Client: What chemical problem does this site pose for a nanobody?

Consultant: It offers mostly small or nonpolar side chains, such as alanine, proline and isoleucine, mixed with a few polar groups. A binder has to cover that surface while satisfying the hydrogen-bonding groups it buries. The target is a DUF1330 domain-containing protein from Bradyrhizobium jicamae. Every structure and binding outcome here is predicted, and none is measured.

Client: The target sequence is: MPKGYFLSEVDVANTEAYEAYRTRVLPTVEKFGGRFLVRGGQPQAIEGGGFANRVIVIEFDSPEQVMAWYNCSEYQAIVPIRHANAITRAACLIGA

The starting nanobody is: QVQLQESGGGLVQPGGSLRLSCAASGSTFSINGMGWYRQVPGKERELVATIIRDGRTQFADSARGRFTISRGNAKNTVYLQMNNLKPEDTAVYYCWSFSLSGGGEVTWGQGTQVTVSS

Backbone model:
């Protein structure tokens, strides 16, 4: 069974406000068995350009578990904090 | 201490348009972002659109290209223009805001029903 990954590129607009999200998101990820593989990452462009200054990669046991976490009430209660204070692109990936 | 009031919901035919409004009152100085979520009964709320303090906007993939979000001149009111509506857009639409004061607070409106039915 392939792992699932939540990939997010984040351009933080307000660092102080975004911290309210960062401190609250970790328990929601852990409840669903996820772990951060990359949390910020300091992306260094090699080709193509256009990368956000933060990249997040969270590993879960399956792609279904990524979506279960994303849609859970605990995470959905805090995700507006990210939406208010950052511009993001996010996707669920199927692992190899 | 922010209060939000939505308006503009209703019944519309597929392919039609609606414009939702959300007026913020109270301690509005520290609002960092506002936007719209929607909820189909039995499901969690999902993002529709966001506008943040610097004017940048974001959309759920399901809304991109069909919806736009804007602020009024006083910046205490946001509008969601919904075009080319589909039956799957049927939901209660909630305005929300985030205020930094007090360590960060999300406020929700009471919701407005949008029904898309042939």
């Amino acid at each position: 069974m392939p792992k699932g990954y939540f990939l997010s590129e984040v351009d933080v607009a307000n660092t102080e406000a975004y911290e309210a999200y960062r401190t609250r998101v970790l328990p929601t990820v852990e409840k669903f068995g996820g772990r951060f593989l990359v949390r910020g990452g300091q992306p260094q462009a090699i080709e193509g350009g256009g990368f956000a200054n933060r990249v997040i990669v969270i590993e879960f046991d399956s792609p279904e578990q990524v979506m279960a976490w994303y849609n859970c009430s605990e995470y959905q209660a805090i995700v507006p904090i990210r939406h208010a204070n950052a511009i993001t692109r996010a996707a669920c990936l199927i692992g190899a | 201490q922010v209060q939000l009031q939505e308006s503009g919901g209703g019944l519309v035919q597929p392919g039609g348009s609606l414009r939702l409004s959300c007026a913020a009152s109270g301690s509005t100085f520290s609002i960092n972002g506002m936007g719209w979520y929607r909820q189909v009964p039995g499901k969690e709320r999902e993002l529709v659109a966001t506008i943040i303090r610097d004017g940048r906007t974001q959309f759920a993939d399901s809304a991109r290209g069909r919806f736009t979000i804007s602020r009024g001149n006083a910046k205490n009111t946001v509008y969601l223009q919904m075009n080319n509506l589909k039956p799957e857009d049927t939901a209660v639409y909630y305005c929300w805001s985030f205020s930094l004061s007090g360590g960060g607070e999300v406020t929700w409106g009471q919701g407005t029903q949008v029904t898309v039915s042939s």

How do they meet?

Consultant: Numbering each chain sequentially, without an antibody scheme, the nanobody's loops and framework cover the target's helical residues Pro80 to Asn85, the strand carrying Ile87 and Thr88, and Glu16 and Ala17 on another helix. Edits are always in the nanobody, and the contacts I give are target residues. Each mutant is made from and compared with the baseline, the best design so far.

Client: What happens with isoleucine 52 to leucine plus glutamine 58 to arginine?

Consultant: In CDR2, Ile52 packs on Ala84 and Ile87, while Gln58 touches Ile87 and hydrogen-bonds to Thr88. Predicted binding is much weaker, and no reliable pose emerges. Either edit could be disturbing the fit along the strand.

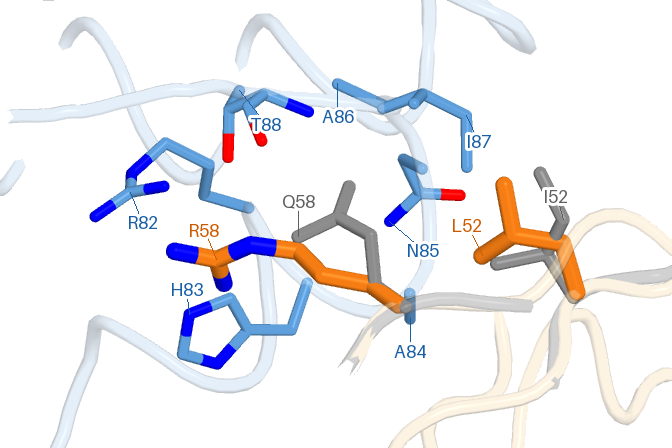
Leu52 and Arg58 laid onto the earlier pose near target Ala84, Ile87 and Thr88, with old side chains gray, new ones orange and target residues blue. Each close-up shows one of several predicted models, with close polar atoms joined by dashes; the description keeps to bonds found in a majority of the models.

Client: And phenylalanine 98 to tyrosine with leucine 100 to methionine, in CDR3?

Consultant: Phe98 rests against Ala17, Ile81, Ala84 and Asn85, and Leu100 against Glu16 and Ala17. Predicted affinity is higher, so this becomes the baseline. Tyr98 keeps all but Ala17, and Met100 keeps both partners. A hydroxyl and a more flexible chain may suit this partly polar patch, though their contributions can't be separated.

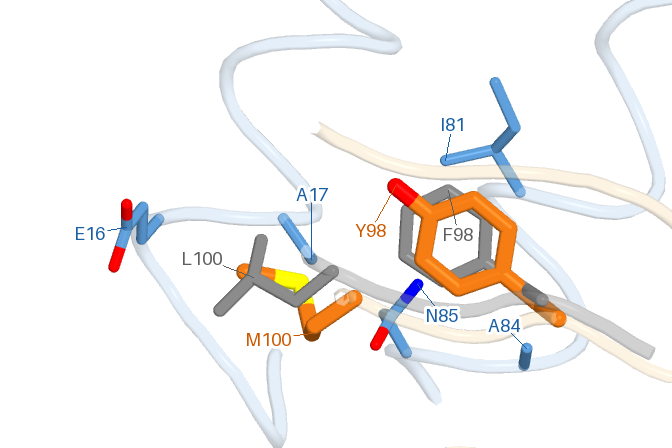
Tyr98 and Met100 beside target Glu16, Ala17, Ile81, Ala84 and Asn85.

Client: Suppose we pair glutamine 58 to arginine with valine 106 to tyrosine?

Consultant: Here Gln58 touches Ile87 and bonds to the backbone of His83, Ala86 and Thr88. Val106, in CDR3, sits on Pro80. This mutant has far lower predicted affinity and no trustworthy pose. Arginine may be too long for those backbone bonds, but the bulky tyrosine could also be responsible.

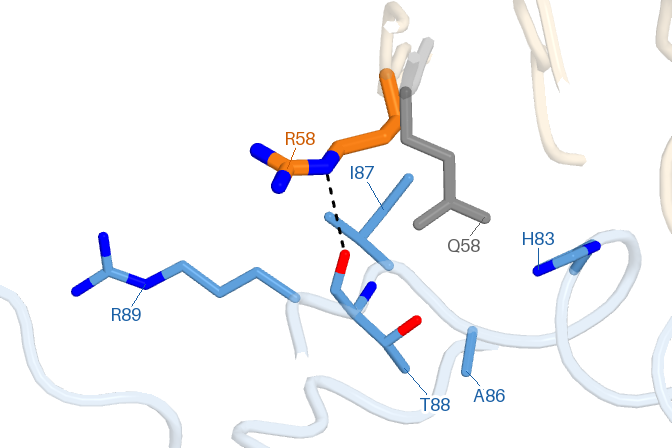
The edit to Arg58 near target His83, Ala86, Ile87 and Thr88.

Client: How about phenylalanine 29 to serine with valine 106 to isoleucine?

Consultant: Phe29, in CDR1, has no lasting contact, and Val106 touches only Pro80. Predicted binding is stronger, and both edits enter the baseline. Ile106 now reaches Ile81 as well, while Ser29 stays off the target. The extra nonpolar packing is a plausible reason, although an indirect effect of the serine remains possible.

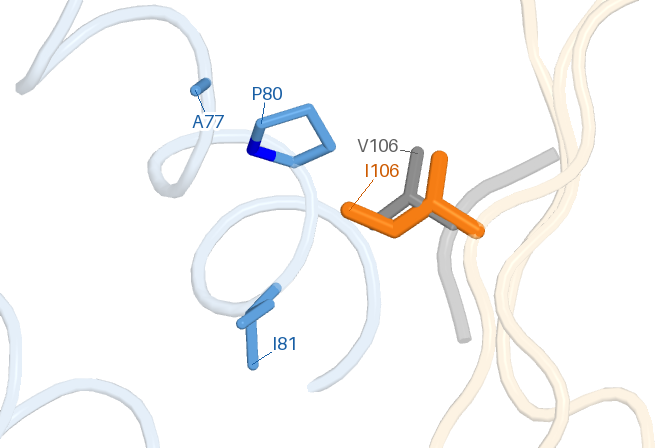
The edit to Ile106 beside target Pro80 and Ile81.

Client: What does tyrosine 98 to isoleucine do?

Consultant: Tyr98 spans Ile81, Ala84 and Asn85. With the edit, predicted affinity is far lower. Ile98 keeps the nonpolar pair but misses Asn85, suggesting that a short, branched chain can't cover what the ring does.

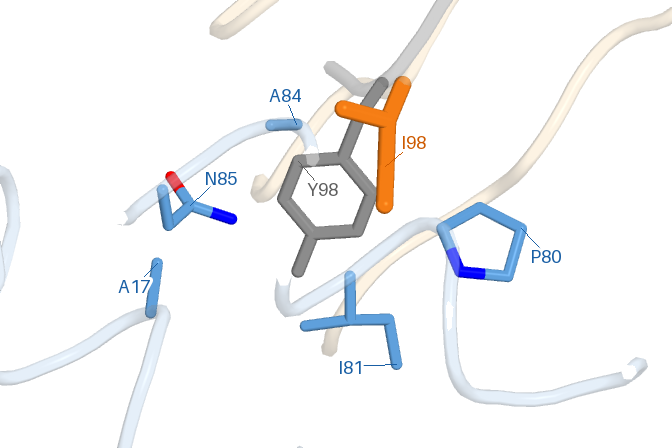
Ile98 near target Ile81, Ala84 and Asn85.

Client: Take isoleucine 52 to leucine with glutamine 58 to lysine.

Consultant: Ile52 lies on Ala84 and Ile87, and Gln58 touches Ile87 and bonds to Thr88's backbone. The pair makes predicted binding much weaker. Leu52 adds Ala86, Lys58 keeps the bond but leaves Ile87, and the nanobody's Thr50 gains a bond to His83's backbone. Lysine may suit the strand less than a neutral amide does, but leucine's shape is also suspect.

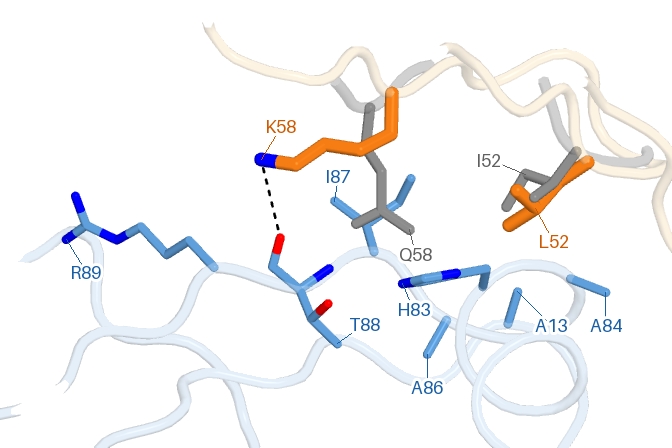
Leu52 and Lys58 near target Ala84, Ala86, Ile87 and Thr88.

Client: What about glycine 33 to methionine, in CDR1?

Consultant: Gly33 only grazes Ala84. Predicted binding is far weaker, with no dependable pose. There is probably too little room for a long side chain so close to the helix.

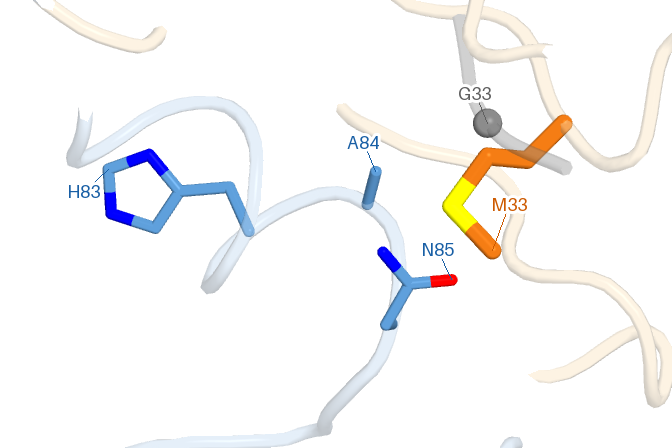
Met33 near target His83, Ala84 and Asn85.

Client: And tyrosine 98 to phenylalanine with methionine 100 to leucine?

Consultant: That restores the starting residues, where Tyr98 covers Ile81, Ala84 and Asn85 and Met100 covers Glu16 and Ala17. Predicted affinity is lower. Phe98 keeps the same partners, but Leu100 loses Glu16, even as the nanobody's Gln58 gains a bond to Thr88. Methionine's reach may help, though tyrosine's hydroxyl could matter too.

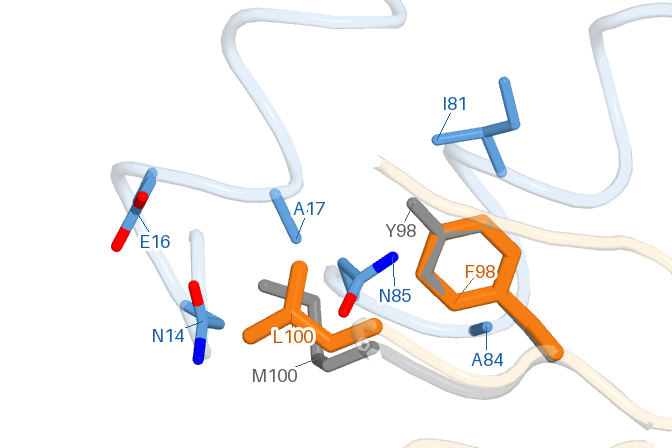
Phe98 and Leu100 near target Glu16, Ala17, Ile81, Ala84 and Asn85.

Client: How does aspartate 54 to tyrosine fare with methionine 100 to asparagine?

Consultant: Asp54, in CDR2, brushes Ala13, while Met100 packs on Glu16 and Ala17. The result is much weaker predicted binding. Tyr54 finds no stable partner, and Asn100 hardly reaches Ala17. Lost packing at 100 is a likely contributor, with the effect at 54 unresolved.

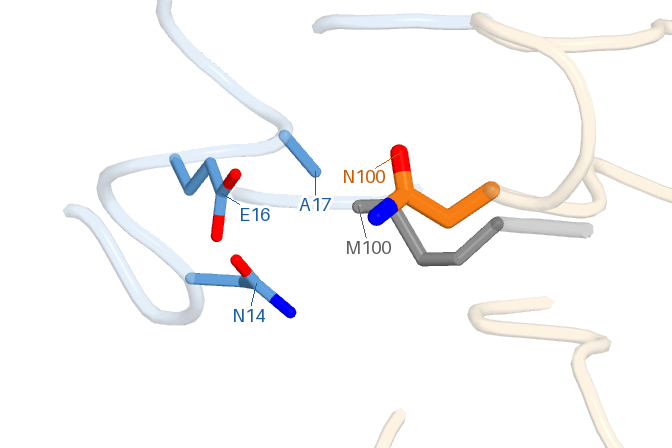
The edit to Asn100 near target Glu16 and Ala17.

Client: What of tyrosine 98 to leucine?

Consultant: It removes the ring lying across Ile81, Ala84 and Asn85, and predicted affinity is much lower. Leu98 misses Asn85, and the nanobody's Tyr37 and Trp108 both lose Pro80. The ring may therefore help seat the neighboring framework.

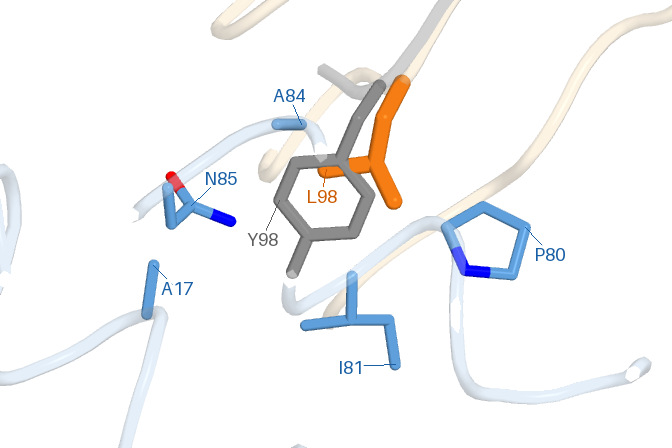
Leu98 near target Pro80, Ile81, Ala84 and Asn85.

Client: Consider threonine 50 to leucine with threonine 57 to valine, both in CDR2.

Consultant: Thr50 packs on His83, and Thr57 just skims Ile87. Predicted binding comes out far weaker. The new residues keep those same contacts, so the contacts don't explain it. Both edits remove a hydroxyl, which might matter.

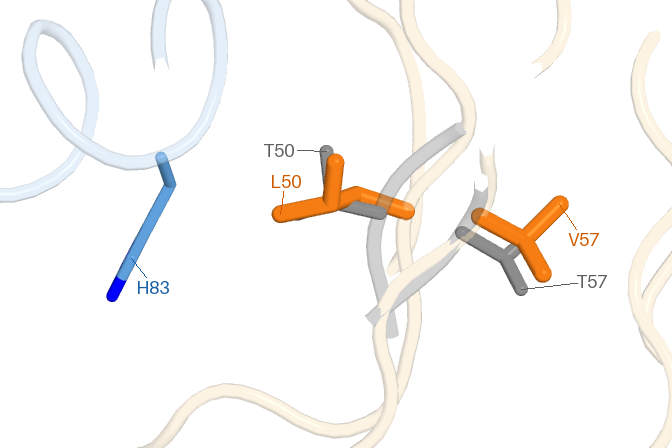
Leu50 and Val57, shown with target His83.

Client: And asparagine 32 to histidine with arginine 56 to leucine?

Consultant: Asn32, in CDR1, hydrogen-bonds to Asn85. Arg56, in CDR2, packs on Ile87 and in this baseline forms a salt bridge with Asp11. Predicted affinity is far lower, and the pose is uncertain. Leucine can't form that bridge, and histidine may misplace the hydrogen bond, so either could be at fault.

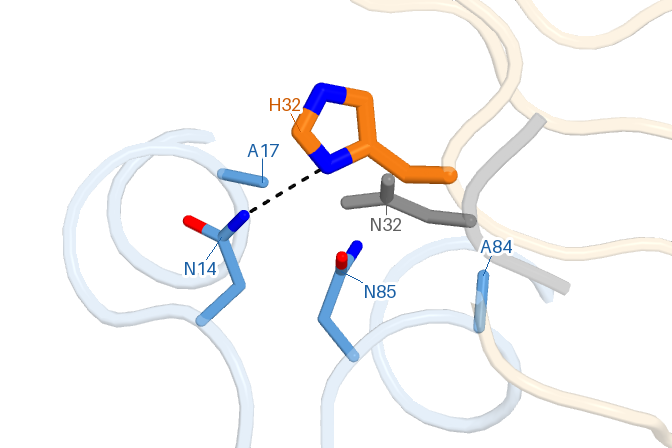
The edit to His32 near target Asn14, Ala84 and Asn85.

Client: What if isoleucine 52 to valine accompanies tyrosine 98 to leucine?

Consultant: Ile52 touches Ala84 and Ile87, and Tyr98 touches Ile81, Ala84 and Asn85. This gives much weaker predicted binding. Val52 adds Ala13, and other nanobody residues pick up Asn14, Asn71 and His83's backbone, but Leu98 again misses Asn85. Leucine alone is already costly, so this says little about valine.

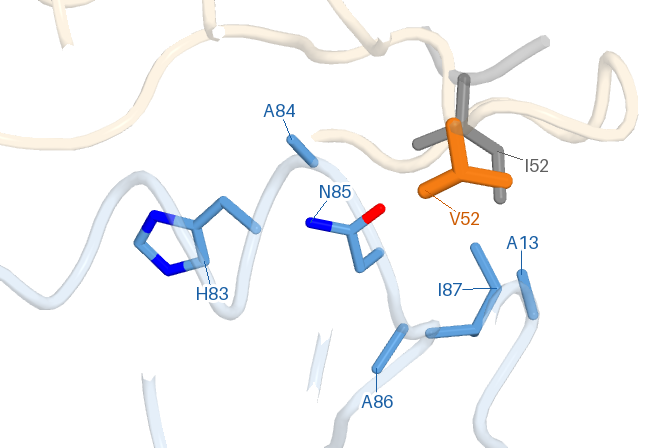
The edit to Val52 near target Ala13, Ala84 and Ile87.

Client: How about isoleucine 52 to asparagine with arginine 56 to tryptophan?

Consultant: Both old residues pack on Ile87, with Ile52 also on Ala84 and Arg56 paired with Asp11. Predicted affinity is much lower, and no convincing pose appears. Putting a polar amide on a nonpolar patch and giving up the charge pair could each contribute.

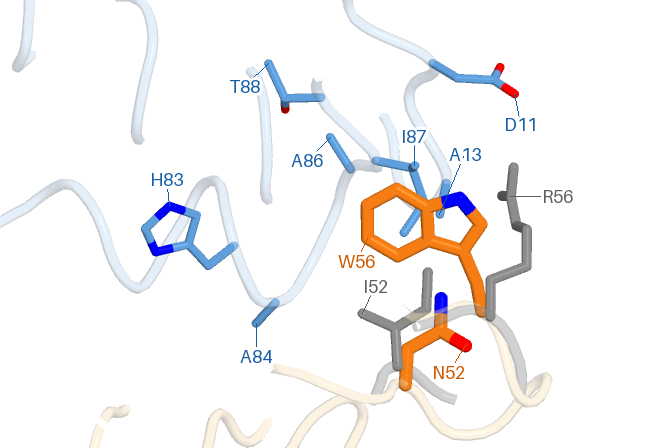
Asn52 and Trp56 laid onto the earlier pose near target Asp11, Ala84 and Ile87.

Client: And tyrosine 98 to serine?

Consultant: Tyr98's partners are Ile81, Ala84 and Asn85. Serine leaves predicted binding far weaker. It scarcely touches Ala84 and Asn85, and the nanobody's Met100 loses Ala17. A hydroxyl without the ring apparently can't fill the space.

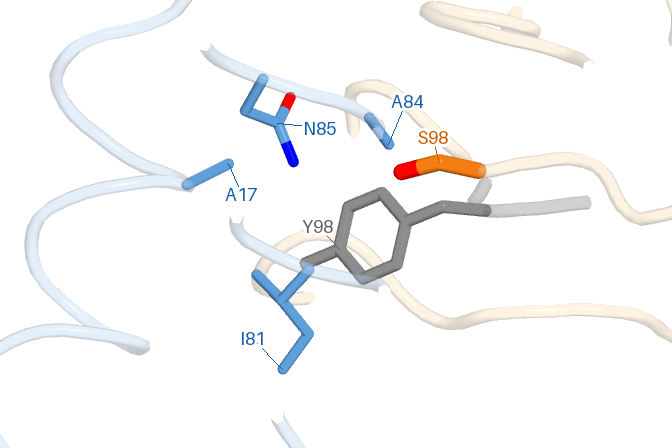
Ser98 near target Ala17, Ile81, Ala84 and Asn85.

Client: What comes of glycine 33 to leucine with aspartate 54 to glutamate?

Consultant: Gly33 is in marginal contact with Ala84, as is Asp54 with Ala13. Predicted affinity is far lower. The pose shifts, putting Leu33 on Pro80 and Ile81, while Glu54 has no regular partner. The framework gains bonds to Ser73 and Gln76 but loses contacts with His83, and the nanobody's Ile52 leaves Ile87. As with methionine, bulk at 33 probably prevents the original fit.

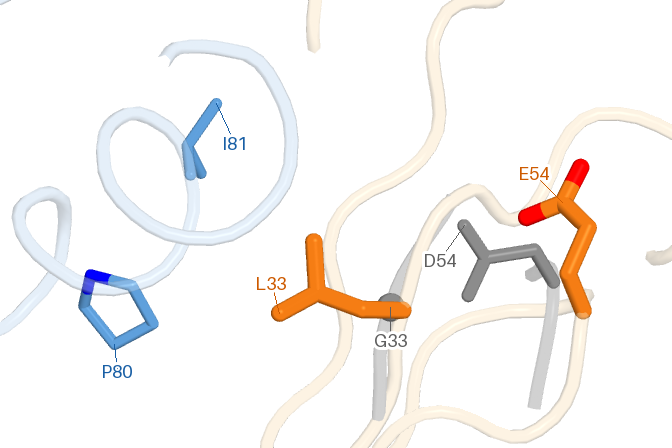
Leu33 and Glu54, with the old binder laid onto the new pose, shown with target Pro80 and Ile81.

Client: What does glutamine 58 to asparagine do?

Consultant: Gln58 touches Ile87 and bonds to Thr88's backbone. Predicted binding is about the same, and the baseline keeps glutamine. Asn58 touches Ile87 and bonds to the backbone of His83, Ala86 and Thr88, while the nanobody's Thr50 bonds to His83's backbone. Either amide seems able to serve this strand.

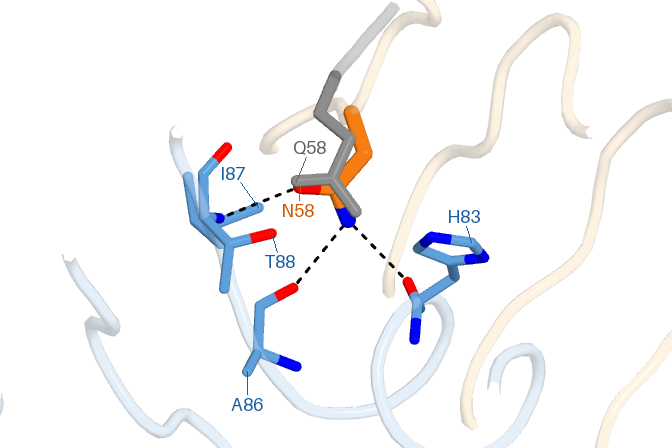
Asn58 beside target His83, Ala86, Ile87 and Thr88.

Client: And threonine 50 to phenylalanine with tyrosine 98 to asparagine?

Consultant: Thr50 sits against His83, and Tyr98 against Ile81, Ala84 and Asn85. Together the edits give much lower predicted affinity. Phe50 still touches His83, while Asn98 trades its packing for a hydrogen bond to Asn85. That probably repays little of the ring's coverage, though Phe50 may share the blame.

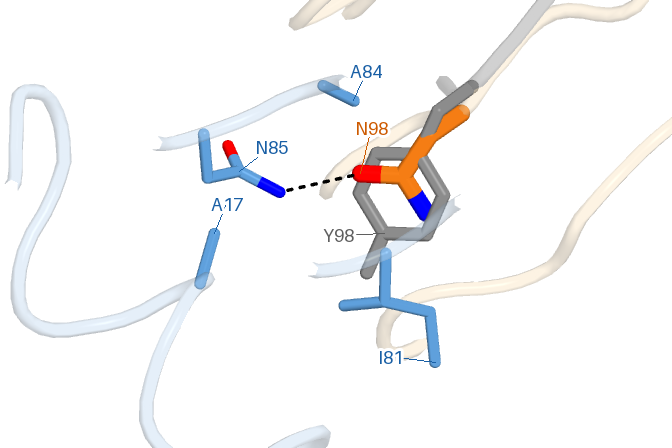
The edit to Asn98 near target Ile81, Ala84 and Asn85.

Client: What about tryptophan 96 to alanine, in CDR3?

Consultant: Trp96 packs on Pro80, His83 and Ala84. Predicted binding is stronger, making this the baseline. Ala96 has no consistent contact, and the nanobody's Thr50 gains a bond to His83's backbone. That bond also appears in weaker mutants, so it is an incomplete explanation. Perhaps the large ring crowds the helix, and removing it lets the neighbors settle.

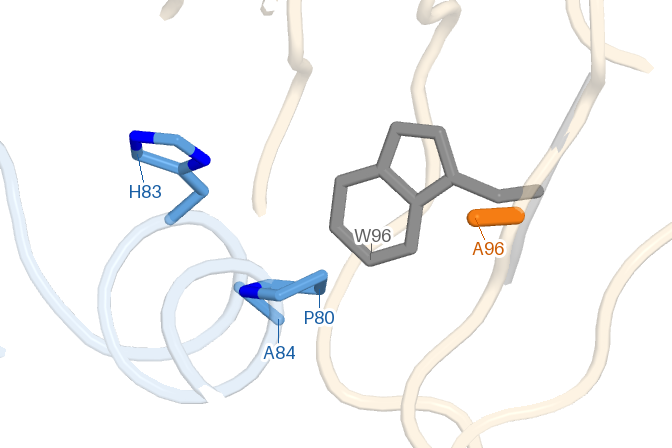
Ala96 near target Pro80, His83 and Ala84.

Client: Which design is best overall?

Consultant: That one, carrying Ser29, Ala96, Tyr98, Met100 and Ile106. Its predicted binding is much stronger than the starting design's, and its interface is modelled with confidence. Its sequence is: QVQLQESGGGLVQPGGSLRLSCAASGSTSSINGMGWYRQVPGKERELVATIIRDGRTQFADSARGRFTISRGNAKNTVYLQMNNLKPEDTAVYYCASYSMSGGGEITWGQGTQVTVSS

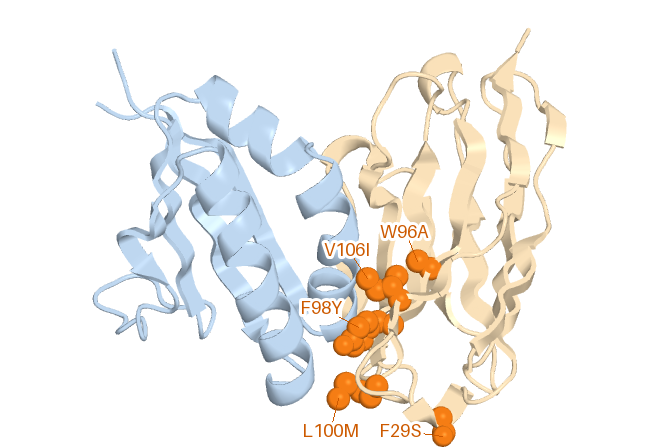
The whole final complex, with the target pale blue, the binder pale orange and side chains that differ from the start as orange spheres.

Client: So what does this target want from a binder?

Consultant: The predictions favor an aromatic ring at nanobody position 98, spanning the target's Ile81, Ala84 and Asn85. Tyrosine there does best, paired with methionine at 100 against Glu16 and Ala17. They favor isoleucine at 106 on Pro80 and Ile81, and a neutral amide at 58 for the backbone around Ile87 and Thr88. Small residues are preferred at 33 and 96, glycine and alanine respectively.

The nanobody's Tyr37, Leu47 and Thr50 surround the target's His83, Trp108 covers Pro80, Ile52 and Arg56 cover Ile87, and Asn32 bonds to Asn85. These are worth keeping, though none is edited alone.

The predictions argue against nonaromatic residues at 98, bulk at 33 and, less certainly, long positive side chains at 58. Added contacts don't guarantee stronger predicted binding here, and even a well-packed residue can be worth removing.